# Nanobody design against ribosomal protein uS15

The target is small ribosomal subunit protein uS15 from Methylorubrum extorquens.

Target sequence: MSITAERKTALIKDYAKGNKDTGSPEVQIAILTERITNLTAHFKTHGKDNHSRRGLLKLVSQRRSLLDYLKRKEEARYRTLIERLGIRR

Starting nanobody, numbered sequentially along the chain: QVQLQESGGGLVQPGGSLRLSCAASGSSFSTLIEGWYRQVPGKERELVATIDSYGAIEFADSARGRFTISRGNAKNTVYLQMNNLKPEDTAVYYCWSLYIGRGIFETWGQGTQVTVSS

Co-folded model of the target and the binder:
Amino acid sequence: MSITAERKTALIKDYAKGNKDTGSPEVQIAILTERITNLTAHFKTHGKDNHSRRGLLKLVSQRRSLLDYLKRKEEARYRTLIERLGIRR
Amino acid sequence: QVQLQESGGGLVQPGGSLRLSCAASGSSFSTLIEGWYRQVPGKERELVATIDSYGAIEFADSARGRFTISRGNAKNTVYLQMNNLKPEDTAVYYCWSLYIGRGIFETWGQGTQVTVSS
């Protein structure tokens, strides 16, 4: 949506763990984090844009679900990821 | 870091009213969206109401017409006024904020129980 294919490929390379081919939680969360950043920049310059607000809420919810999943399954990986991405819960 | 503390939950009869309060504290950050979610055991948290930095308000369909959301005069407090409460409104209510720090974070309060029962 608001991320280029080139940028997505870079994020996949940076966050792939090598133990899964199909887009690890780390890769998915990194992509969502980038999309959230881009949509937030748009939201801040286009006040009262209901579409951007709803989109931002959707992306944040998707990232929350994956973070909660990772925390339950692999807490050490979760802690490493939130530090790396600057996400504090 | 932003910390959120809810208050105002409790037991109320159908048709009654409650006012939930959320006090925010912590380091200076830019808040994008504030709001309230609720959760019934065994289900995902669902959005109830939001208010953004421009003052725009949205409600879930289940809350529209019965709930209002507002900010306090001090701008560190968000209120959810709940009127004409129904048994299906029974849930743990969480204050929620989306803010900008080093990244874009969401944070949650501890939750306050609202029980609507005769």

All structures and outcomes here are computed predictions, untested by experiment.

## CDR3 and CDR2

Problem: What does F105I, in CDR3, do to the starting design?

Solution: Predicted affinity is about the same, so the substitution is not kept. Phenylalanine lies against target G86, I87 and R88, while the smaller isoleucine reaches only R88. Binder I104 also loses its backbone hydrogen bond to target R63, but these losses carry no evident cost.

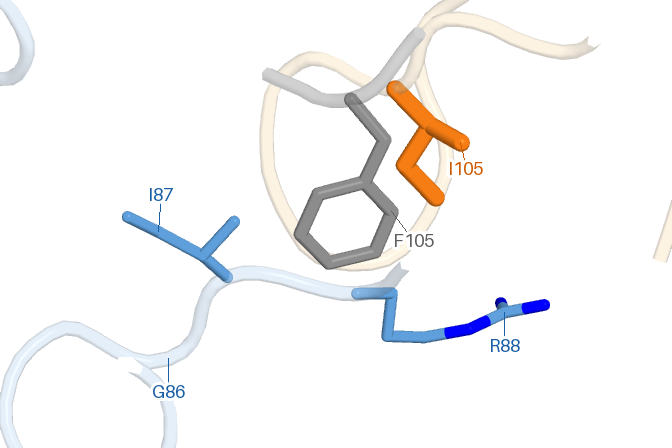
F105I beside target G86, I87 and R88, with the old side chain gray, the new one orange and target residues blue. Dashes in these pictures mark polar contacts in a single prediction; the text counts only contacts that most of the models share.

Problem: How does Y54W in CDR2 compare?

Solution: Predicted binding holds steady, and tyrosine stays. Both rings rest on target F43 and G47. Tryptophan lacks tyrosine's hydrogen bond to the target K44 backbone, which suggests that ring packing matters more here.

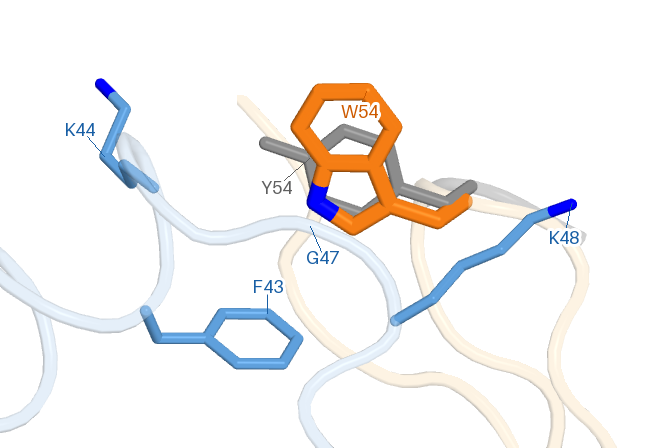
Y54W with target F43, K44, G47 and K48.

Problem: What follows from W96Y, at the base of CDR3?

Solution: It is predicted to weaken binding and is dropped. Either ring touches target L57, but the smaller tyrosine may cover this hydrophobic side chain less fully. Binder E58 also stops packing against target R53.

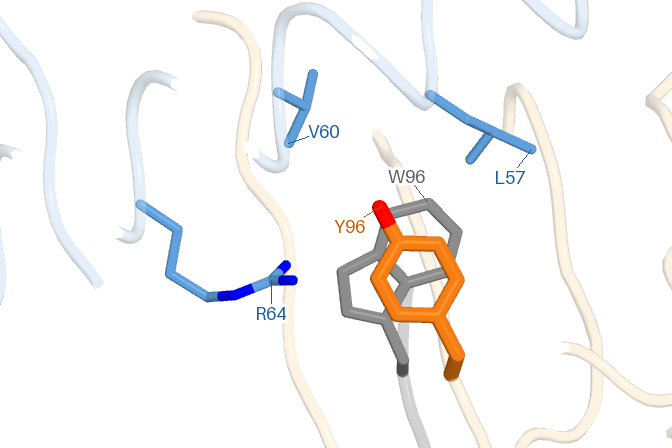
W96Y with target L57, V60 and R64.

Problem: What is the effect of G103P in CDR3?

Solution: Predicted affinity increases, and this becomes the working design. Glycine only grazes target G86, whereas proline fits against T33, G86 and I87. Binder F29 gains contact with target R88, and binder L32 with target L56, although binder F105 leaves G86. Proline probably both adds packing surface and stiffens the loop.

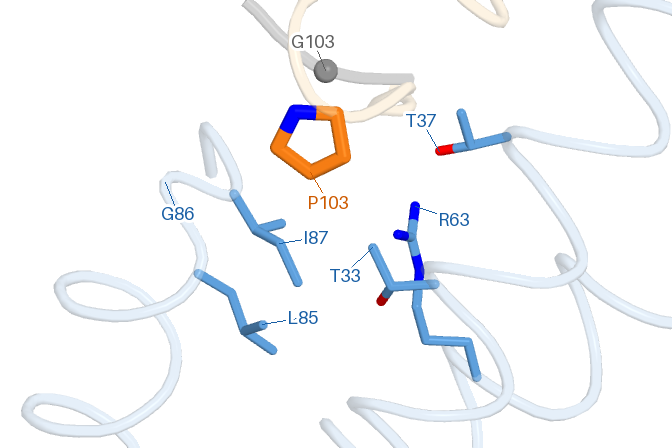
G103P among target T33, T37, R63, L85, G86 and I87.

Problem: Does A56G in CDR2 make a difference?

Solution: Predicted affinity hardly moves, so alanine remains. Both residues merely brush target R53, and the methyl group appears to contribute little.

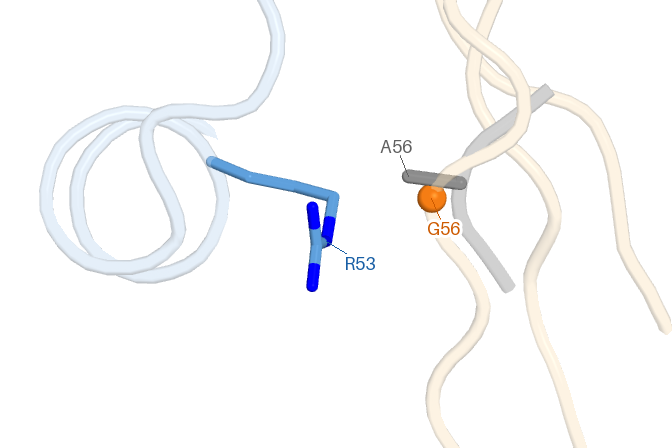
A56G beside target R53.

## Nonpolar side chains of CDR1 and CDR3

Problem: How does the working design respond to F105Y in CDR3?

Solution: Predicted affinity falls sharply, and phenylalanine is retained. Both rings lie on target R88, so the contacts do not explain the drop. The added hydroxyl may be costly to bury without a hydrogen-bond partner.

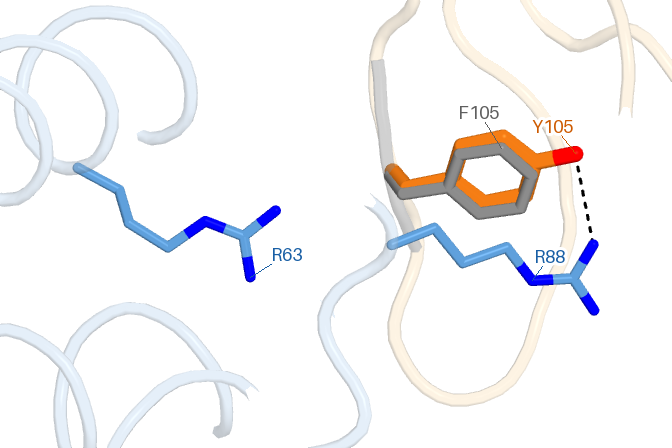
F105Y with target R63 and R88.

Problem: What happens with L32V in CDR1?

Solution: The design is level by the score, and leucine stays. Valine keeps the packing against target T40 and F43 but falls short of L56, a contact that seems dispensable at this position.

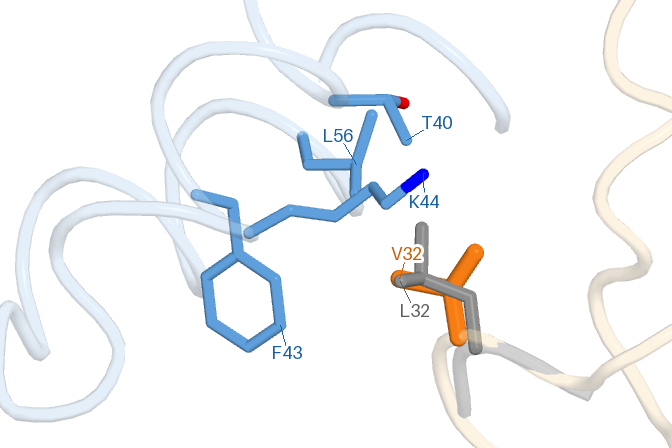
L32V with target T40, F43, K44 and L56.

Problem: And L98I in CDR3?

Solution: This design is predicted to bind more weakly and is set aside. Leucine spans target L56 and V60, while isoleucine meets only V60. The two are equal in size, so branching closer to the backbone probably fits this hydrophobic patch less well.

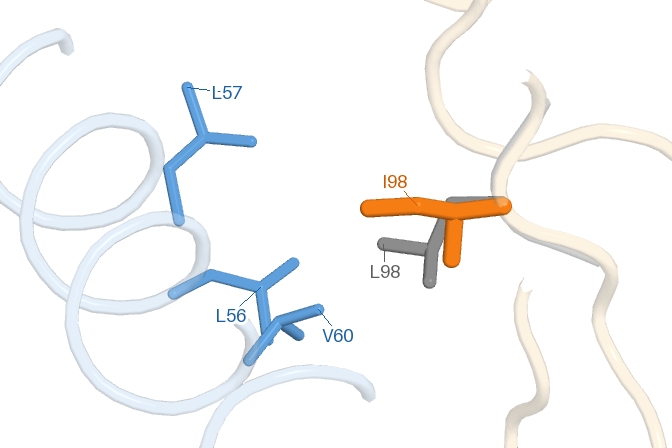
L98I with target L56, L57 and V60.

## CDR3 positions 104 to 106

Problem: What does I104V do?

Solution: It is predicted to strengthen binding, and the working design now carries G103P/I104V. Like isoleucine, valine nestles against target I36 and T40 and hydrogen-bonds to target R63 through its backbone. The unchanged contacts leave the gain unexplained, though a shorter side chain may fit with less strain.

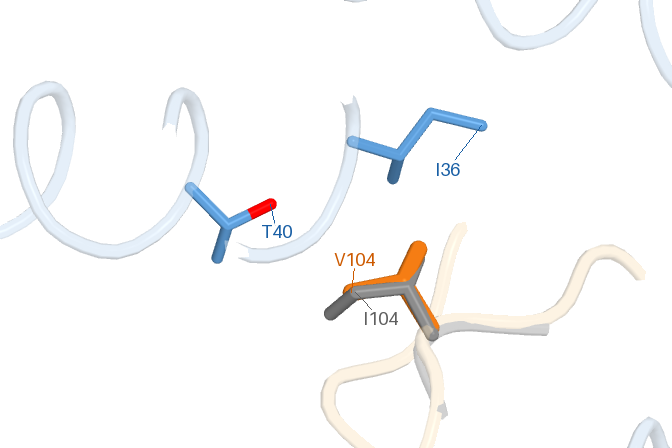
I104V with target I36 and T40.

Problem: How does V104R fare at the same position?

Solution: Predicted affinity decreases steeply, so valine stays. Arginine gives up target I36, T40 and the R63 hydrogen bond, lying instead along I87, R88 and R89 with a backbone hydrogen bond to G86. Binder P103 loses target T33 as well. A long, positive side chain seems ill suited both to the small nonpolar site and to the nearby arginines.

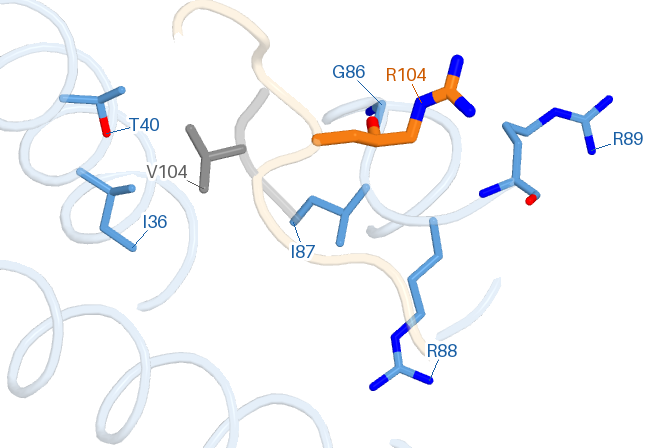
V104R with target I36, T40, G86, I87, R88 and R89.

Problem: What does F105Y do now that valine is its neighbor?

Solution: The design is inferior by the score and is not adopted. Contact with target R88 again persists, offering no explanation, but the repeated loss suggests that the hydroxyl is unwelcome in either setting.

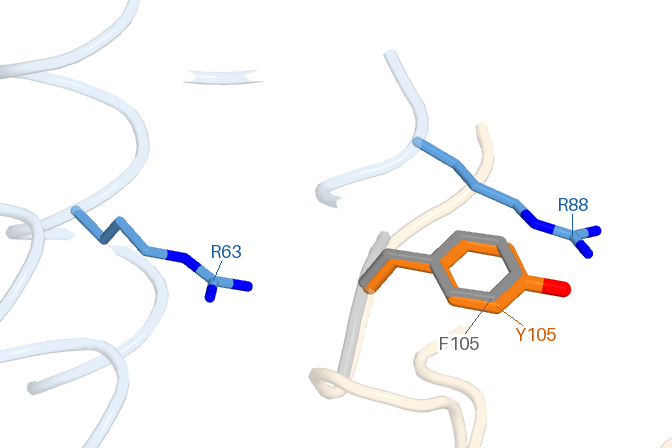
F105Y near target R63 and R88.

Problem: What about F105R?

Solution: It is predicted to bind much more weakly and is discarded. Arginine leaves target R88 and only skims R63 and G86, while binder F29 loses R88 too. Repulsion between like charges is a plausible cause. Alongside the isoleucine and tyrosine results, this points to a preference for a wholly nonpolar side chain.

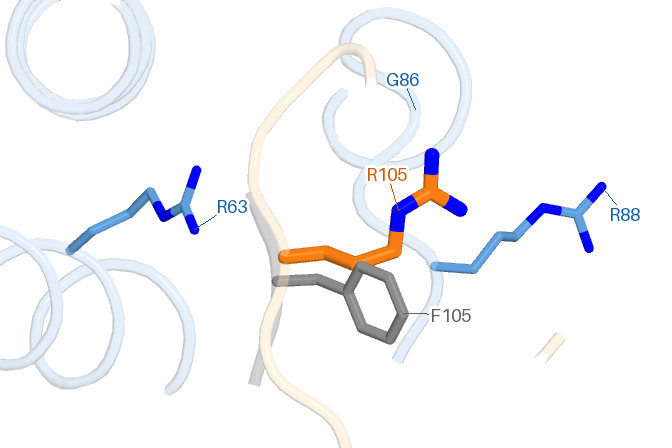
F105R with target R63, G86 and R88.

Problem: What is the outcome of E106Y?

Solution: Predicted affinity drops a long way, and glutamate is kept. Glutamate lies against target R64 and forms a salt bridge with it, which neutral tyrosine cannot do. That loss is a likely cause, but the variant's placement on the target is too uncertain to describe its contacts.

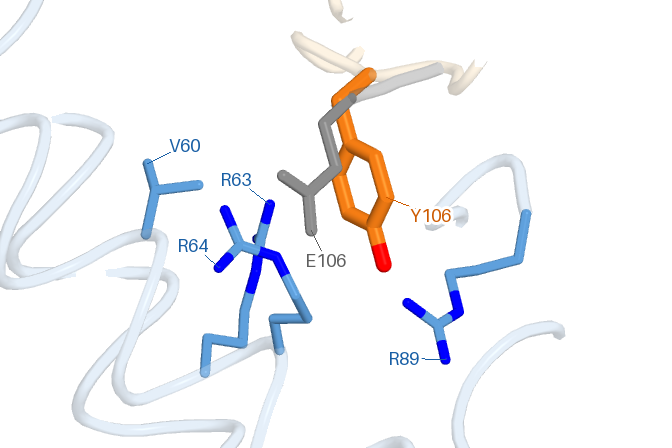
E106Y laid onto the earlier design's pose, with target V60, R63, R64 and R89.

## Around the target's C-terminal loop

Problem: Does F29W in CDR1 change anything?

Solution: Predicted binding is essentially unchanged, so phenylalanine remains. Either ring rests against target R88. Aromatic faces pair well with arginine, but the larger one finds no additional partner.

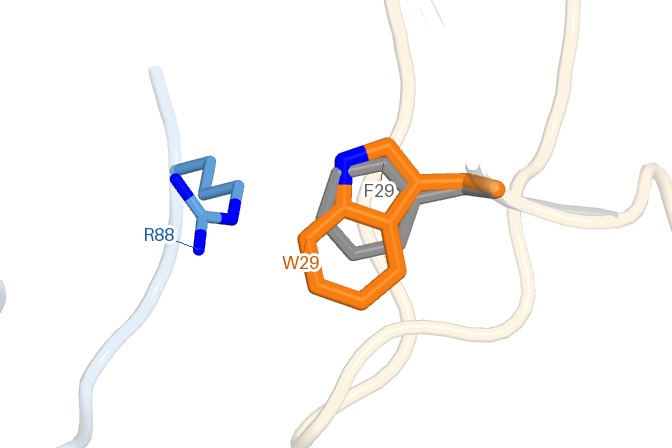
F29W beside target R88.

Problem: What happens when P103G restores the original CDR3 residue?

Solution: Predicted affinity falls, and proline stays. Its packing against target T33, G86 and I87 disappears, with glycine making no stable contact. Binder F105 regains target G86 and I87, but binder F29 loses R88. The reversal supports a benefit from proline with valine as well as isoleucine next door.

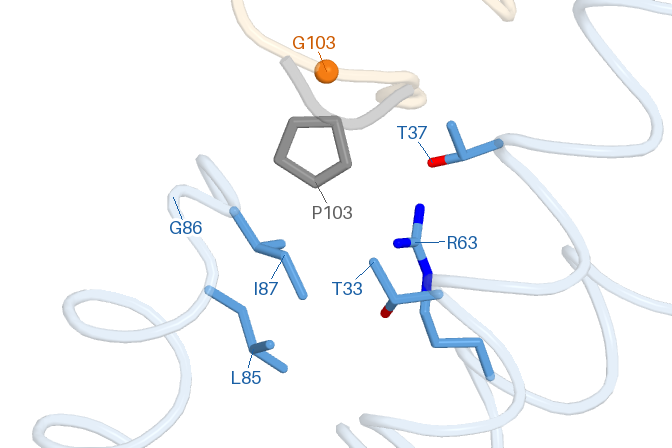
P103G among target T33, T37, R63, L85, G86 and I87.

## The surface around target F43 and R53

Problem: What does E58W in CDR2 bring?

Solution: It is predicted to weaken binding and is not carried forward. Tryptophan still lies on target R53 but cannot replace glutamate's salt bridges to R53 and R54. Binder D52 loses its own bridge to R53, suggesting that the two acids work together on this positive patch.

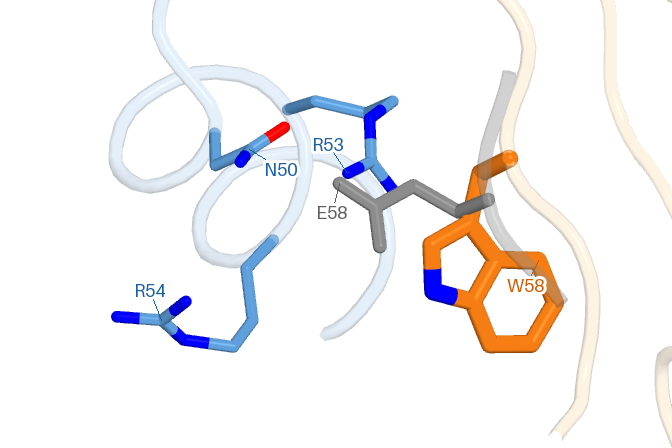
E58W with target N50, R53 and R54.

Problem: How does D52Y, also in CDR2, compare?

Solution: Predicted affinity decreases, so aspartate is retained. Tyrosine keeps contact with target F43 and R53 but forfeits the R53 salt bridge, and binder E58 loses its bridge to target R54. Once more, aromatic packing appears to be a poor trade for charge pairing.

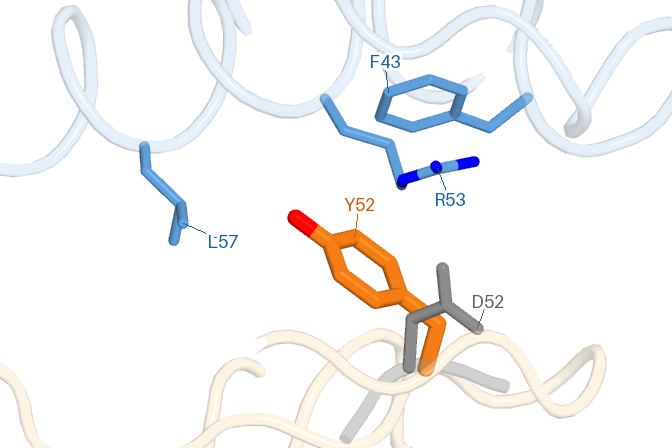
D52Y with target F43, R53 and L57.

Problem: What does L32N do in CDR1?

Solution: The design is far inferior by the score, and leucine stays. Leucine sits against target T40, F43 and L56, whereas asparagine holds no lasting contact. Binder I33 also comes away from target L57. Since valine is tolerated here, polarity is a likelier cause than reduced size.

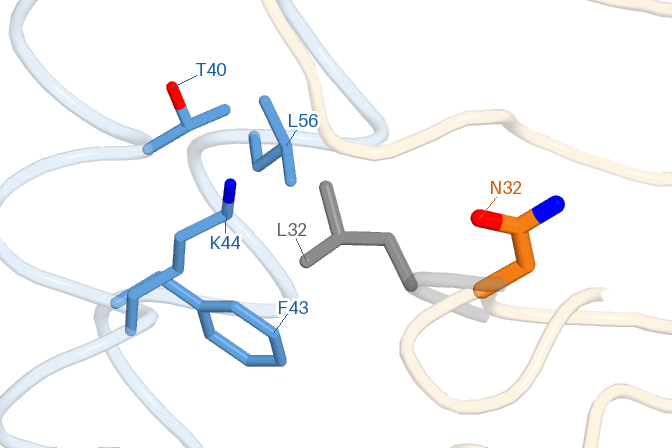
L32N with target T40, F43, K44 and L56.

Problem: What is the effect of Y54F in CDR2?

Solution: Predicted affinity stays about level, and the working design keeps tyrosine. Phenylalanine gives up hydrogen bonds to the backbone of target F43 and K44 but packs against F43, K44 and G47. As with tryptophan, the ring seems to be enough.

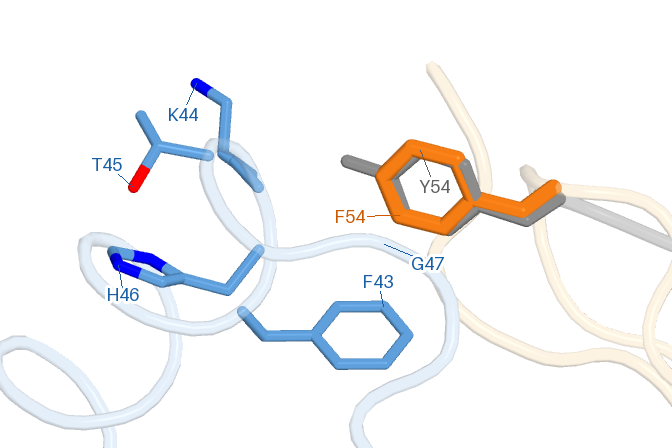
Y54F with target F43, K44, T45, H46 and G47.

## The whole interface

The best design carries G103P/I104V. It is predicted to bind much more tightly than the starting nanobody, and its interface is modelled with confidence.

Final sequence: QVQLQESGGGLVQPGGSLRLSCAASGSSFSTLIEGWYRQVPGKERELVATIDSYGAIEFADSARGRFTISRGNAKNTVYLQMNNLKPEDTAVYYCWSLYIGRPVFETWGQGTQVTVSS

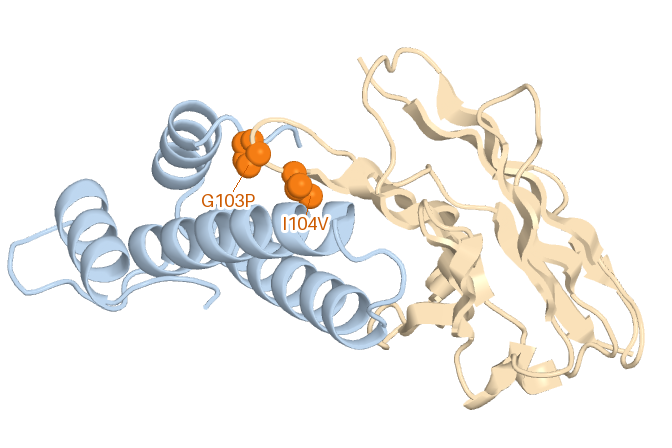
The final complex, with the target pale blue, the binder pale orange and the side chains that differ from the start as orange spheres.

The predictions favor a binder that covers the target's nonpolar helical surface and meets its arginines with acids. Binder D52 and E58 pair with target R53, E58 also with R54, and binder E106 with target R64. Replacing any of these acids with an aromatic residue lowers predicted affinity.

On the nonpolar surface, the preferred binder residues are leucine or valine at 32 against target T40 and F43, tryptophan at 96 against L57, and leucine at 98 against L56 and V60. In CDR3, proline at 103 suits target T33, G86 and I87, and a compact valine at 104 suits I36 and T40. Binder position 105 favors a nonpolar side chain, such as phenylalanine, against target R88. Binder positions 29 and 54 accept each aromatic residue tried.

The predictions argue against arginine at binder positions 104 and 105, tyrosine at 96 or 105, asparagine at 32, isoleucine at 98 and glycine at 103.